# Mutations in a nanobody against a RidA family protein

Target, a RidA family protein from Alphaproteobacteria: MITRTHTQTLDGAKRALVCSKGPWTHITGLQPRNLDGDIKAQARDVVEQLDALLMEAGLAQSDLFTVTIWLKDMRYFSGLNAVWNSWVDAANPPARTCVSGELYRPDLLLEIVAVAYRKDAA

Starting nanobody, numbered sequentially along its chain: QLQLVESGGGLVQAGGSMRLSCAASGSIFGPVMGWHRQAPGKQRELVAAIAGDYTYYDDSVKGRFTISRDNTKNTVYLQMNSLKVEDTAVYYCARVFGVRSDDSEYWGQGTQVTVSS

A model of the two together, with the target as the first chain:
Amino acid sequence: MITRTHTQTLDGAKRALVCSKGPWTHITGLQPRNLDGDIKAQARDVVEQLDALLMEAGLAQSDLFTVTIWLKDMRYFSGLNAVWNSWVDAANPPARTCVSGELYRPDLLLEIVAVAYRKDAA
Amino acid sequence: QLQLVESGGGLVQAGGSMRLSCAASGSIFGPVMGWHRQAPGKQRELVAAIAGDYTYYDDSVKGRFTISRDNTKNTVYLQMNSLKVEDTAVYYCARVFGVRSDDSEYWGQGTQVTVSS
Repeated sequence: MITRTHTQTLDGAKRALVCSKGPWTHITGLQPRNLDGDIKAQARDVVEQLDALLMEAGLAQSDLFTVTIWLKDMRYFSGLNAVWNSWVDAANPPARTCVSGELYRPDLLLEIVAVAYRKDAA
Repeated sequence: QLQLVESGGGLVQAGGSMRLSCAASGSIFGPVMGWHRQAPGKQRELVAAIAGDYTYYDDSVKGRFTISRDNTKNTVYLQMNSLKVEDTAVYYCARVFGVRSDDSEYWGQGTQVTVSS
């Protein structure tokens, strides 16, 4: 049975934020809640949401397997990295991919998708 | 390297209140910060954590303890109310990467809290 949490409707689409089965936890593309800020404010918002979801799931950053970051434009790469480098568990970083692409709102500067793995939940 | 210094511990009677402080050598705005405690003969356990607007509390302290932070002072606080003898422990501030005790780094030396009946 797939466990689904934080089921919501976002812009007309129903989704779960977190889906888990066995050792795998898949976290939906997280978006900033406040789009008025610059890339650092938006990135900080997203990684705080990720931290909250990990803690609720009994997980840690060291359980992150992959993290995919979608930027609106690569000019935001250095600002994203400033936030990422202050946030990430540097001893246990995830497999990170950072790409650019068209996001569905003009003020949306990034979205982060994450997958975690933990075989032996404590 | 983030360095953390706890203060504010001491002796308090059951039912009393105490506020612990954790001063950080650098910015605490991005990292998840938290408080652990270790009672005599027990393992260290996460008591509370704060990540942006999100807070976590262990069930044993929920409703009695409040974690907060002041980003301008790089300081994390633990307000402890309605203290019980069972809250007696050394309290440690740490950077938290998860709810398990081994998911934390940059431990301070700790501050003793003793609750007398």

All structures and binding outcomes here were computed, not measured.

## Step 1: F97I and V99D

Judged against the starting design, the F97I/V99D variant's predicted hold on the target was far looser. Binder F97, in CDR3, had formed a backbone-to-backbone hydrogen bond with target Q61 and rested against Q61 and D89, while binder V99 had covered target M55 and G58. The variant could not be placed reliably. A charge beside methionine may have been costly, but the two mutations' effects could not be separated.

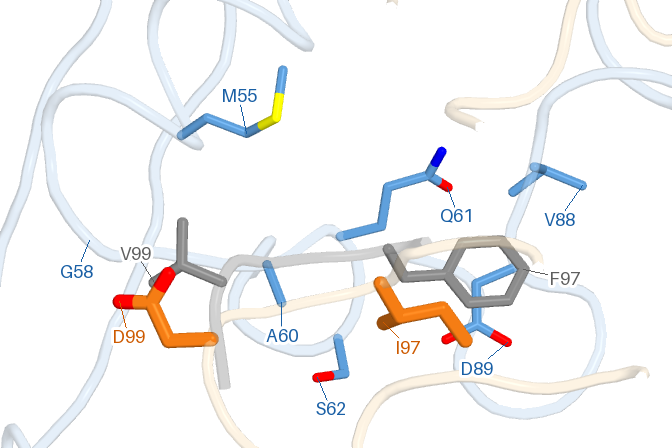
F97I and V99D overlaid on the earlier pose, with old side chains gray, new ones orange, and target residues including M55, Q61 and D89 blue. Here and below, any dashes link polar atoms that lie close in one sampled model; the description keeps to bonds found in a majority of the models.

## Step 2: G52K and Y54K

The G52K/Y54K variant lost much of its predicted affinity. In CDR2, binder G52 had grazed target E48, and binder Y54 had leaned on target A52. No dependable binding mode emerged. Although this target helix is acidic, two long lysines may have been hard to accommodate against it.

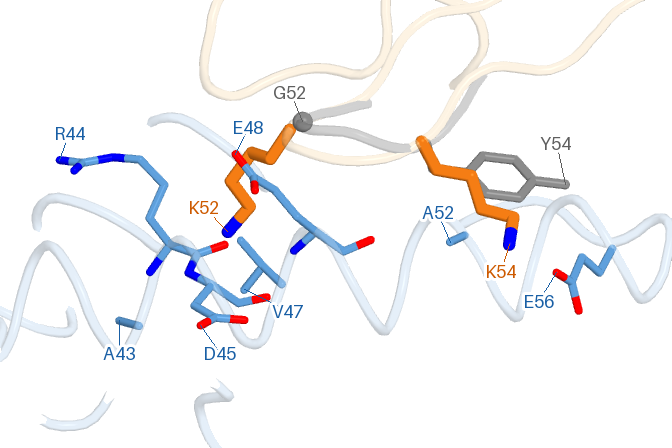
G52K and Y54K overlaid on the earlier pose, near target E48, A52 and E56.

## Step 3: R95G and R100K

According to the structural model, R95G with R100K greatly decreased binding. In CDR3, binder R95 had hydrogen-bonded to the backbone of target S86 and W87, and binder R100 had formed a salt bridge with target D63. The new pose was uncertain. Glycine cannot replace side-chain hydrogen bonds, whereas lysine at least retains the charge, but neither mutation was tested alone.

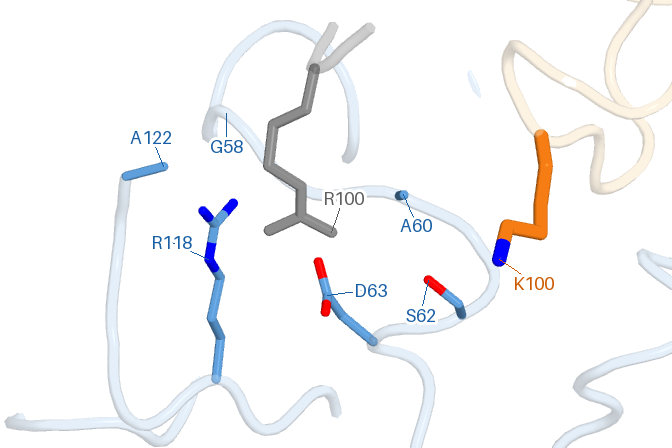
R100K overlaid on the earlier pose, near target D63 and R118.

## Step 4: V32A

With V32A, predicted binding came out far stronger than for the starting design, and this variant became the running best. Binder V32, in CDR1, had lain against target D51 and M55. Alanine kept both contacts and added a backbone hydrogen bond to D51, while binder A51 settled onto target D51, A52 and M55. Trimming the branched side chain probably let the nanobody sit closer to the helix.

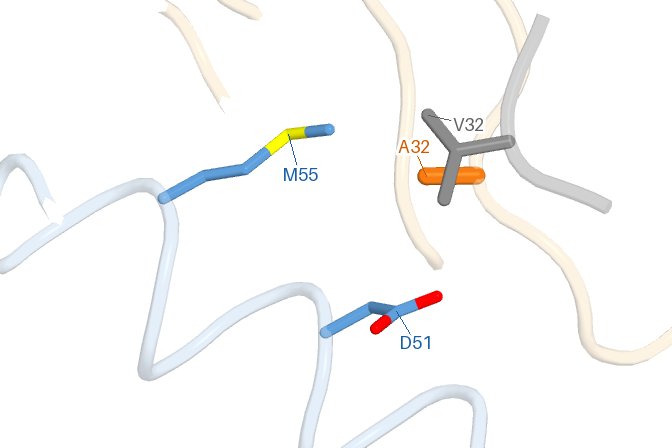
V32A beside target D51 and M55.

## Step 5: Y54D and F97H

Following Y54D and F97H, the modelled complex showed severely impaired binding. Binder Y54 had spanned target A52, M55 and E56, and binder F97 had contacted target Q61 and D89. No reliable pose remained. Aspartate might repel target E56, and histidine offers less nonpolar surface than phenylalanine, so either could have contributed.

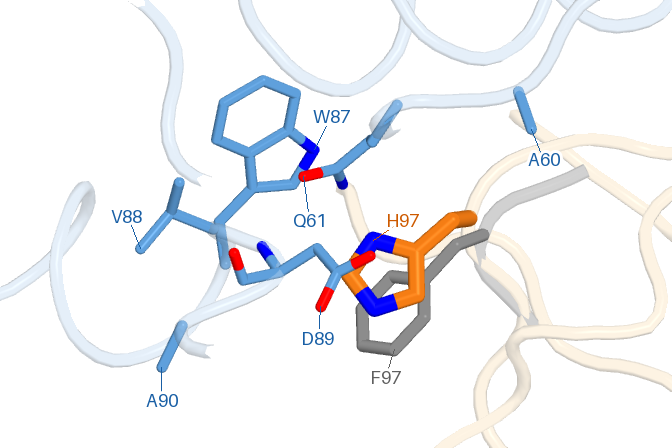
F97H overlaid on the earlier pose, near target Q61 and D89.

## Step 6: Y54L

Judged against the running best, the Y54L variant's predicted hold was far looser. The tyrosine had covered target A52, M55 and E56, and with leucine the binder had no well-defined placement. Hydrophobic character alone was apparently insufficient here.

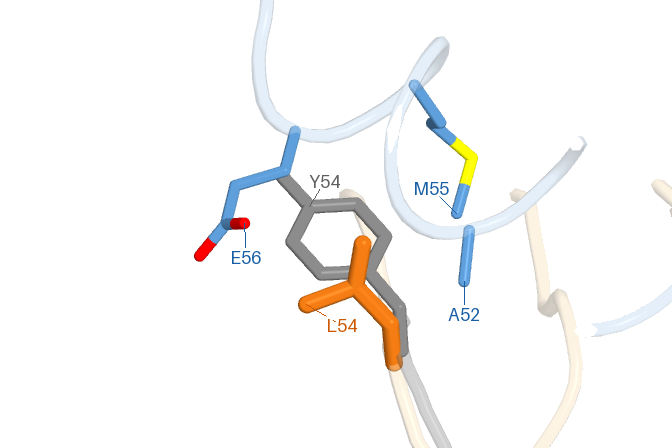
Y54L beside target A52, M55 and E56.

## Step 7: G30Y and D103R

The G30Y/D103R variant gained predicted affinity, and both mutations joined V32A in the running best. Binder D103, in CDR3, had touched target A60; arginine instead reached target D89 and A91, forming a salt bridge with D89. In CDR1, binder G30 had skimmed several helical residues, and tyrosine only brushed target S86.

Binder P31 also gained contacts with target E48, D51 and W87, while binder A32 lost target M55. The new charge pair was a plausible contributor, though its effect was not isolated.

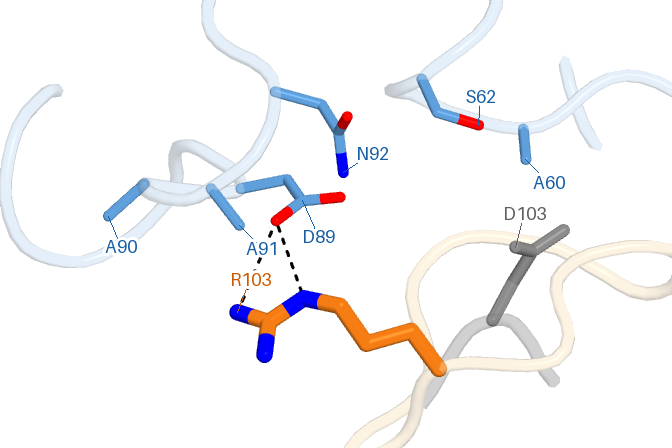
D103R beside target A60, D89 and A91.

## Step 8: R100H

According to the structural model, R100H left binding essentially unaffected, and it was not carried forward. Binder R100 had paired with target D63 while pressing against the likewise positive target R118. Histidine made no consistent contact. Losing an attraction and a repulsion together may have roughly balanced out.

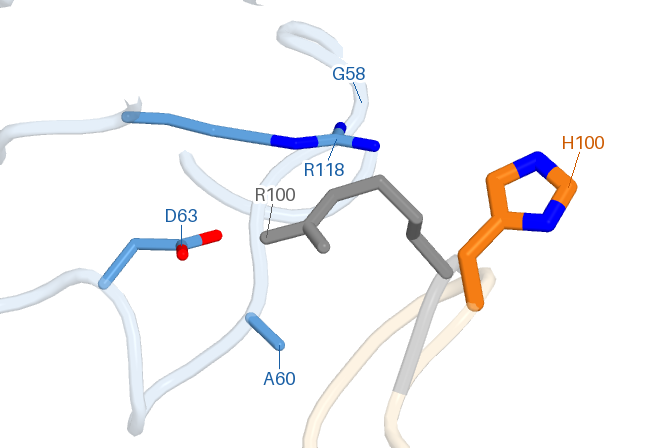
R100H near target D63 and R118.

## Step 9: R95V

With R95V, computed binding came out far weaker than for the running best. Binder R95 had rested on target W87 and hydrogen-bonded to the backbone of S86 and W87. Valine is short and has no side-chain donors, which probably explained why the variant found no convincing pose.

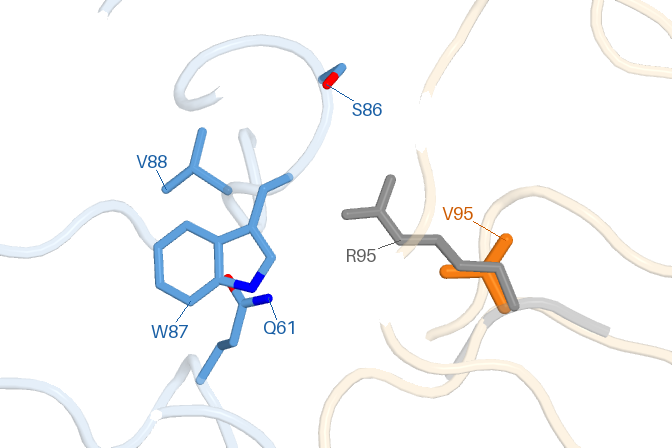
R95V near target S86 and W87.

## Step 10: A32L and R95Y

Following A32L and R95Y, the complex showed greatly impaired binding in the prediction. Binder A32 had fitted against target D51, and binder R95 had held the backbone of target S86 and W87. The variant's placement was unresolved. Leucine could have crowded the helix, and tyrosine could have missed arginine's hydrogen bonds.

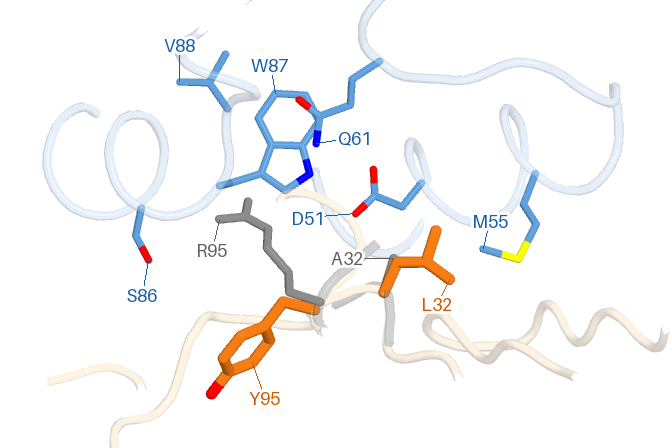
A32L and R95Y overlaid on the earlier pose, near target D51, M55, S86 and W87.

## Step 11: F97N

Compared with the running best, the F97N variant had a much looser predicted hold. Binder F97 had lain across target Q61 and D89, and no trustworthy pose survived its replacement. Asparagine could in principle keep the backbone hydrogen bond to Q61, so the loss suggested that the ring's packing mattered.

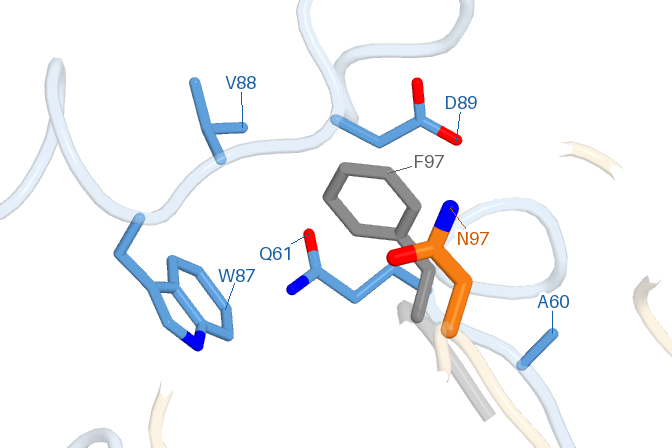
F97N near target Q61 and D89.

## Step 12: F29S and R103G

The F29S/R103G variant lost predicted affinity. Binder F29, in CDR1, had contacted target R44 and V47 and made a backbone hydrogen bond to S86; serine merely grazed target E48. Glycine at binder position 103 gave up the salt bridge with target D89.

Binder Y30 picked up contacts with target R44, V47 and S86, while binder P31 lost target E48 and D51. This rearrangement apparently did not make up for the combined losses.

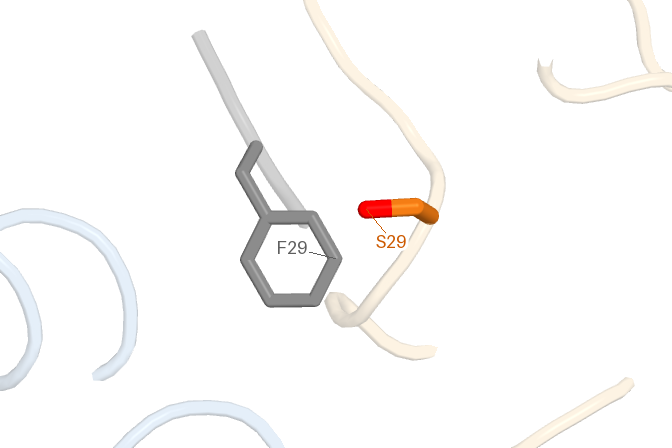
F29S with the old binder laid onto the new pose and no target residue close enough to draw.

## Step 13: Y56Q and R100E

In the structural model, Y56Q with R100E sharply decreased binding. Binder Y56, in CDR2, had rested on target M55, which glutamine scarcely reached. Glutamate at binder position 100 touched target G58 and formed a salt bridge with target R118 in place of arginine's bridge to D63. A new salt bridge thus did not ensure a gain, perhaps because packing on methionine was lost alongside it.

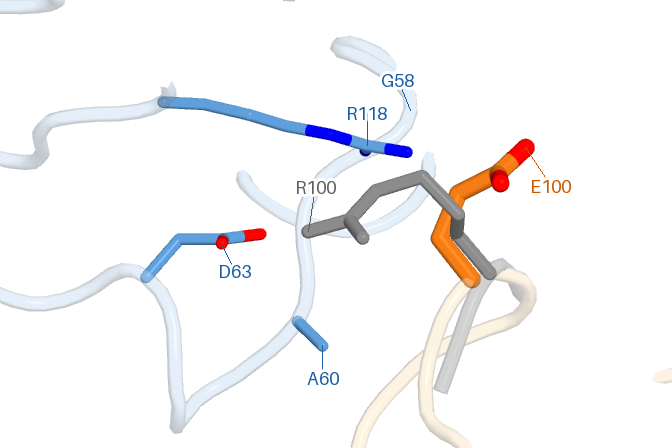
R100E near target G58, D63 and R118.

## Step 14: A51I and R100H

With A51I and R100H, predicted binding came out far weaker than for the running best. Isoleucine kept binder A51's contacts with target D51, A52 and M55 and added E48, but binder P31 and A32 both lost target D51. Binder H100 replaced the salt bridge with hydrogen bonds to target D63 and R118. Since R100H alone had been neutral, the likelier cause was isoleucine wedging CDR1 away from the helix.

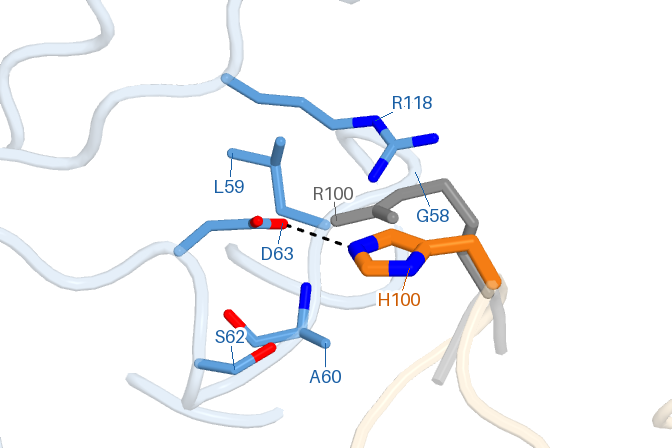
R100H beside target L59, A60, D63 and R118.

## Step 15: R100W and R103S

Following R100W and R103S, the modelled complex showed heavily impaired binding. The two binder arginines had formed salt bridges with target D63 and D89, respectively, and the variant could not be positioned with confidence. Losing both bridges, or adding tryptophan's bulk, might have been responsible.

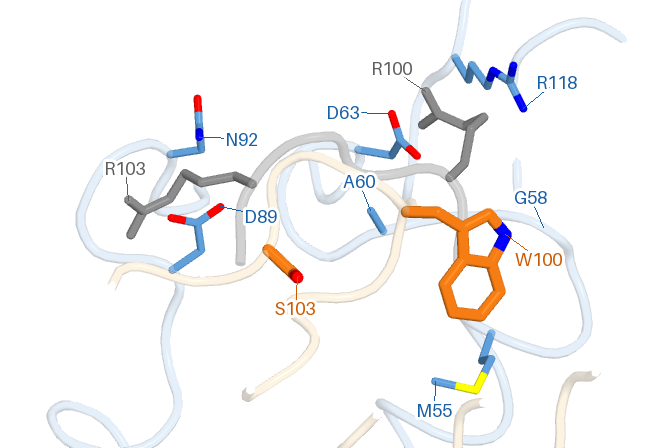
R100W and R103S overlaid on the earlier pose, near target D63, D89 and R118.

## Step 16: G52L

Judged against the running best, the G52L variant's computed hold was looser. Binder G52 had hardly met target E48, whereas leucine contacted target R33, E48, Q49 and A52. However, binder F29, Y54 and Y56 lost their respective contacts with target R44, A52 and M55. The added bulk seemed to disturb more useful packing elsewhere.

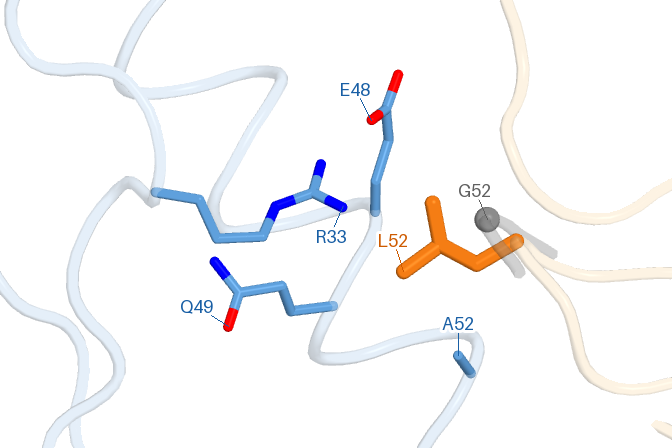
G52L beside target R33, E48, Q49 and A52.

## Step 17: Y54I

The Y54I variant roughly kept its predicted affinity, and the running best retained tyrosine. Isoleucine covered the same target residues, A52, M55 and E56, although binder R100 lost its salt bridge with target D63. An aromatic ring therefore appeared dispensable. The contacts did not explain why leucine had fared so much worse, albeit in an earlier design.

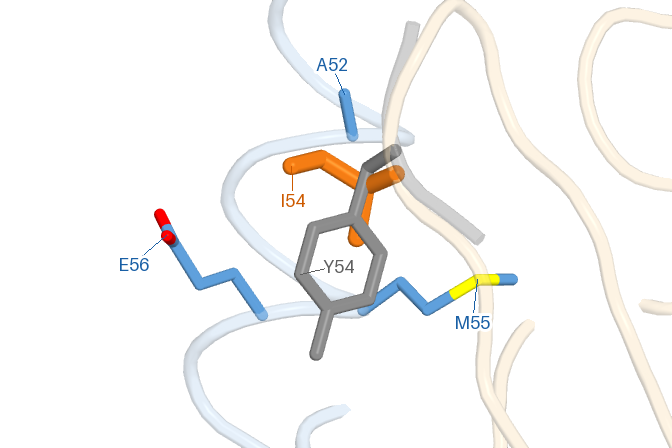
Y54I beside target A52, M55 and E56.

## Step 18: P31F

According to the structural model, P31F increased binding, and it entered the running best. Binder P31, in CDR1, had touched target E48, D51 and W87; phenylalanine lay against target S86 and W87. Neighbouring binder Y30 gained packing with target R44 and W87 and a hydrogen bond to S86. The two rings probably gave the target's tryptophan a more complementary surface.

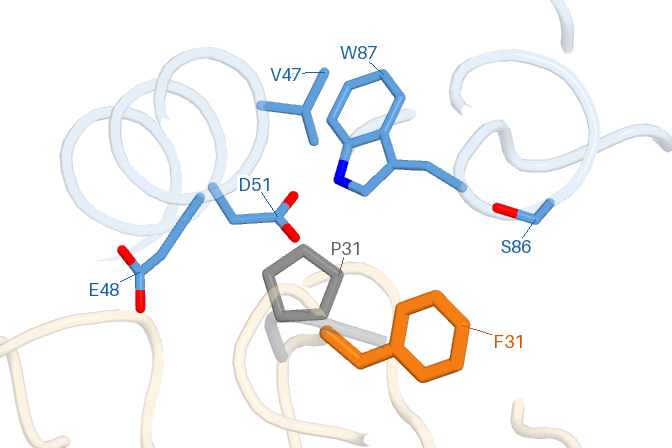
P31F near target E48, D51, S86 and W87.

## Step 19: R95Q

With R95Q, predicted binding came out far weaker than for the running best. Binder R95 had still donated a hydrogen bond to the backbone of target W87, and the variant lacked a reliable pose. Glutamine can also donate hydrogen bonds, so arginine's reach or charge probably mattered.

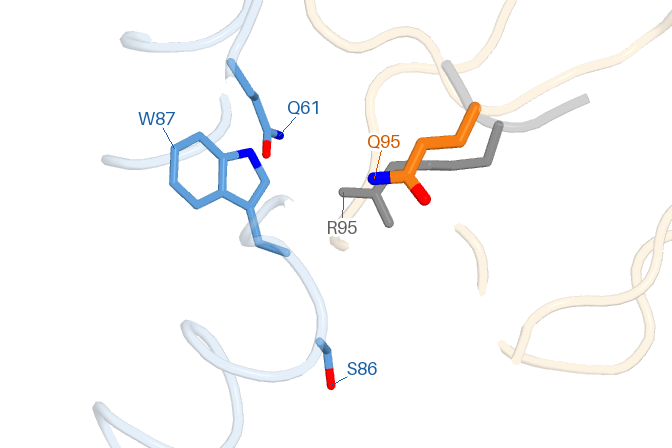
R95Q near target Q61, S86 and W87.

## The final design and what the target favors

The best design overall came from step 18 and carried G30Y, P31F, V32A and D103R. Its interface was modelled confidently, and its predicted binding was far stronger than the starting design's.

Final nanobody: QLQLVESGGGLVQAGGSMRLSCAASGSIFYFAMGWHRQAPGKQRELVAAIAGDYTYYDDSVKGRFTISRDNTKNTVYLQMNSLKVEDTAVYYCARVFGVRSDRSEYWGQGTQVTVSS

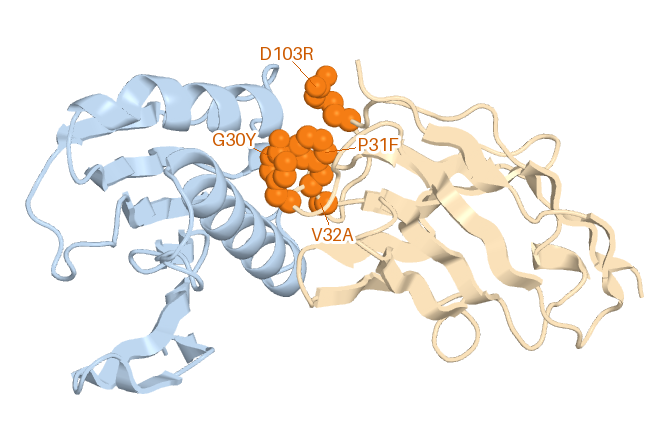
The final complex, with the target pale blue, the binder pale orange, and side chains that differ from the start as orange spheres.

Against the target helix bearing D51, A52 and M55, the predictions favored small binder residues: alanine at 32, glycine at 52 and probably alanine at 51. Variants with bulkier residues there fared worse, even when they added contacts. Binder position 54 accepted tyrosine or isoleucine, but leucine was disfavored where tested. Around target R44, S86 and W87, the preferred design presented aromatic side chains at binder positions 29 to 31, with the clearest evidence for F31.

In CDR3, the predictions favored binder R95 for reaching the target backbone at W87, and binder F97 for covering target Q61 and D89. Binder R103 opposite target D89 also appeared useful, although it was only changed alongside other positions, while binder R100 could give way to histidine at little cost. The changes to avoid, on these predictions, were replacing binder R95 or F97 and crowding the small residues that face the target helix.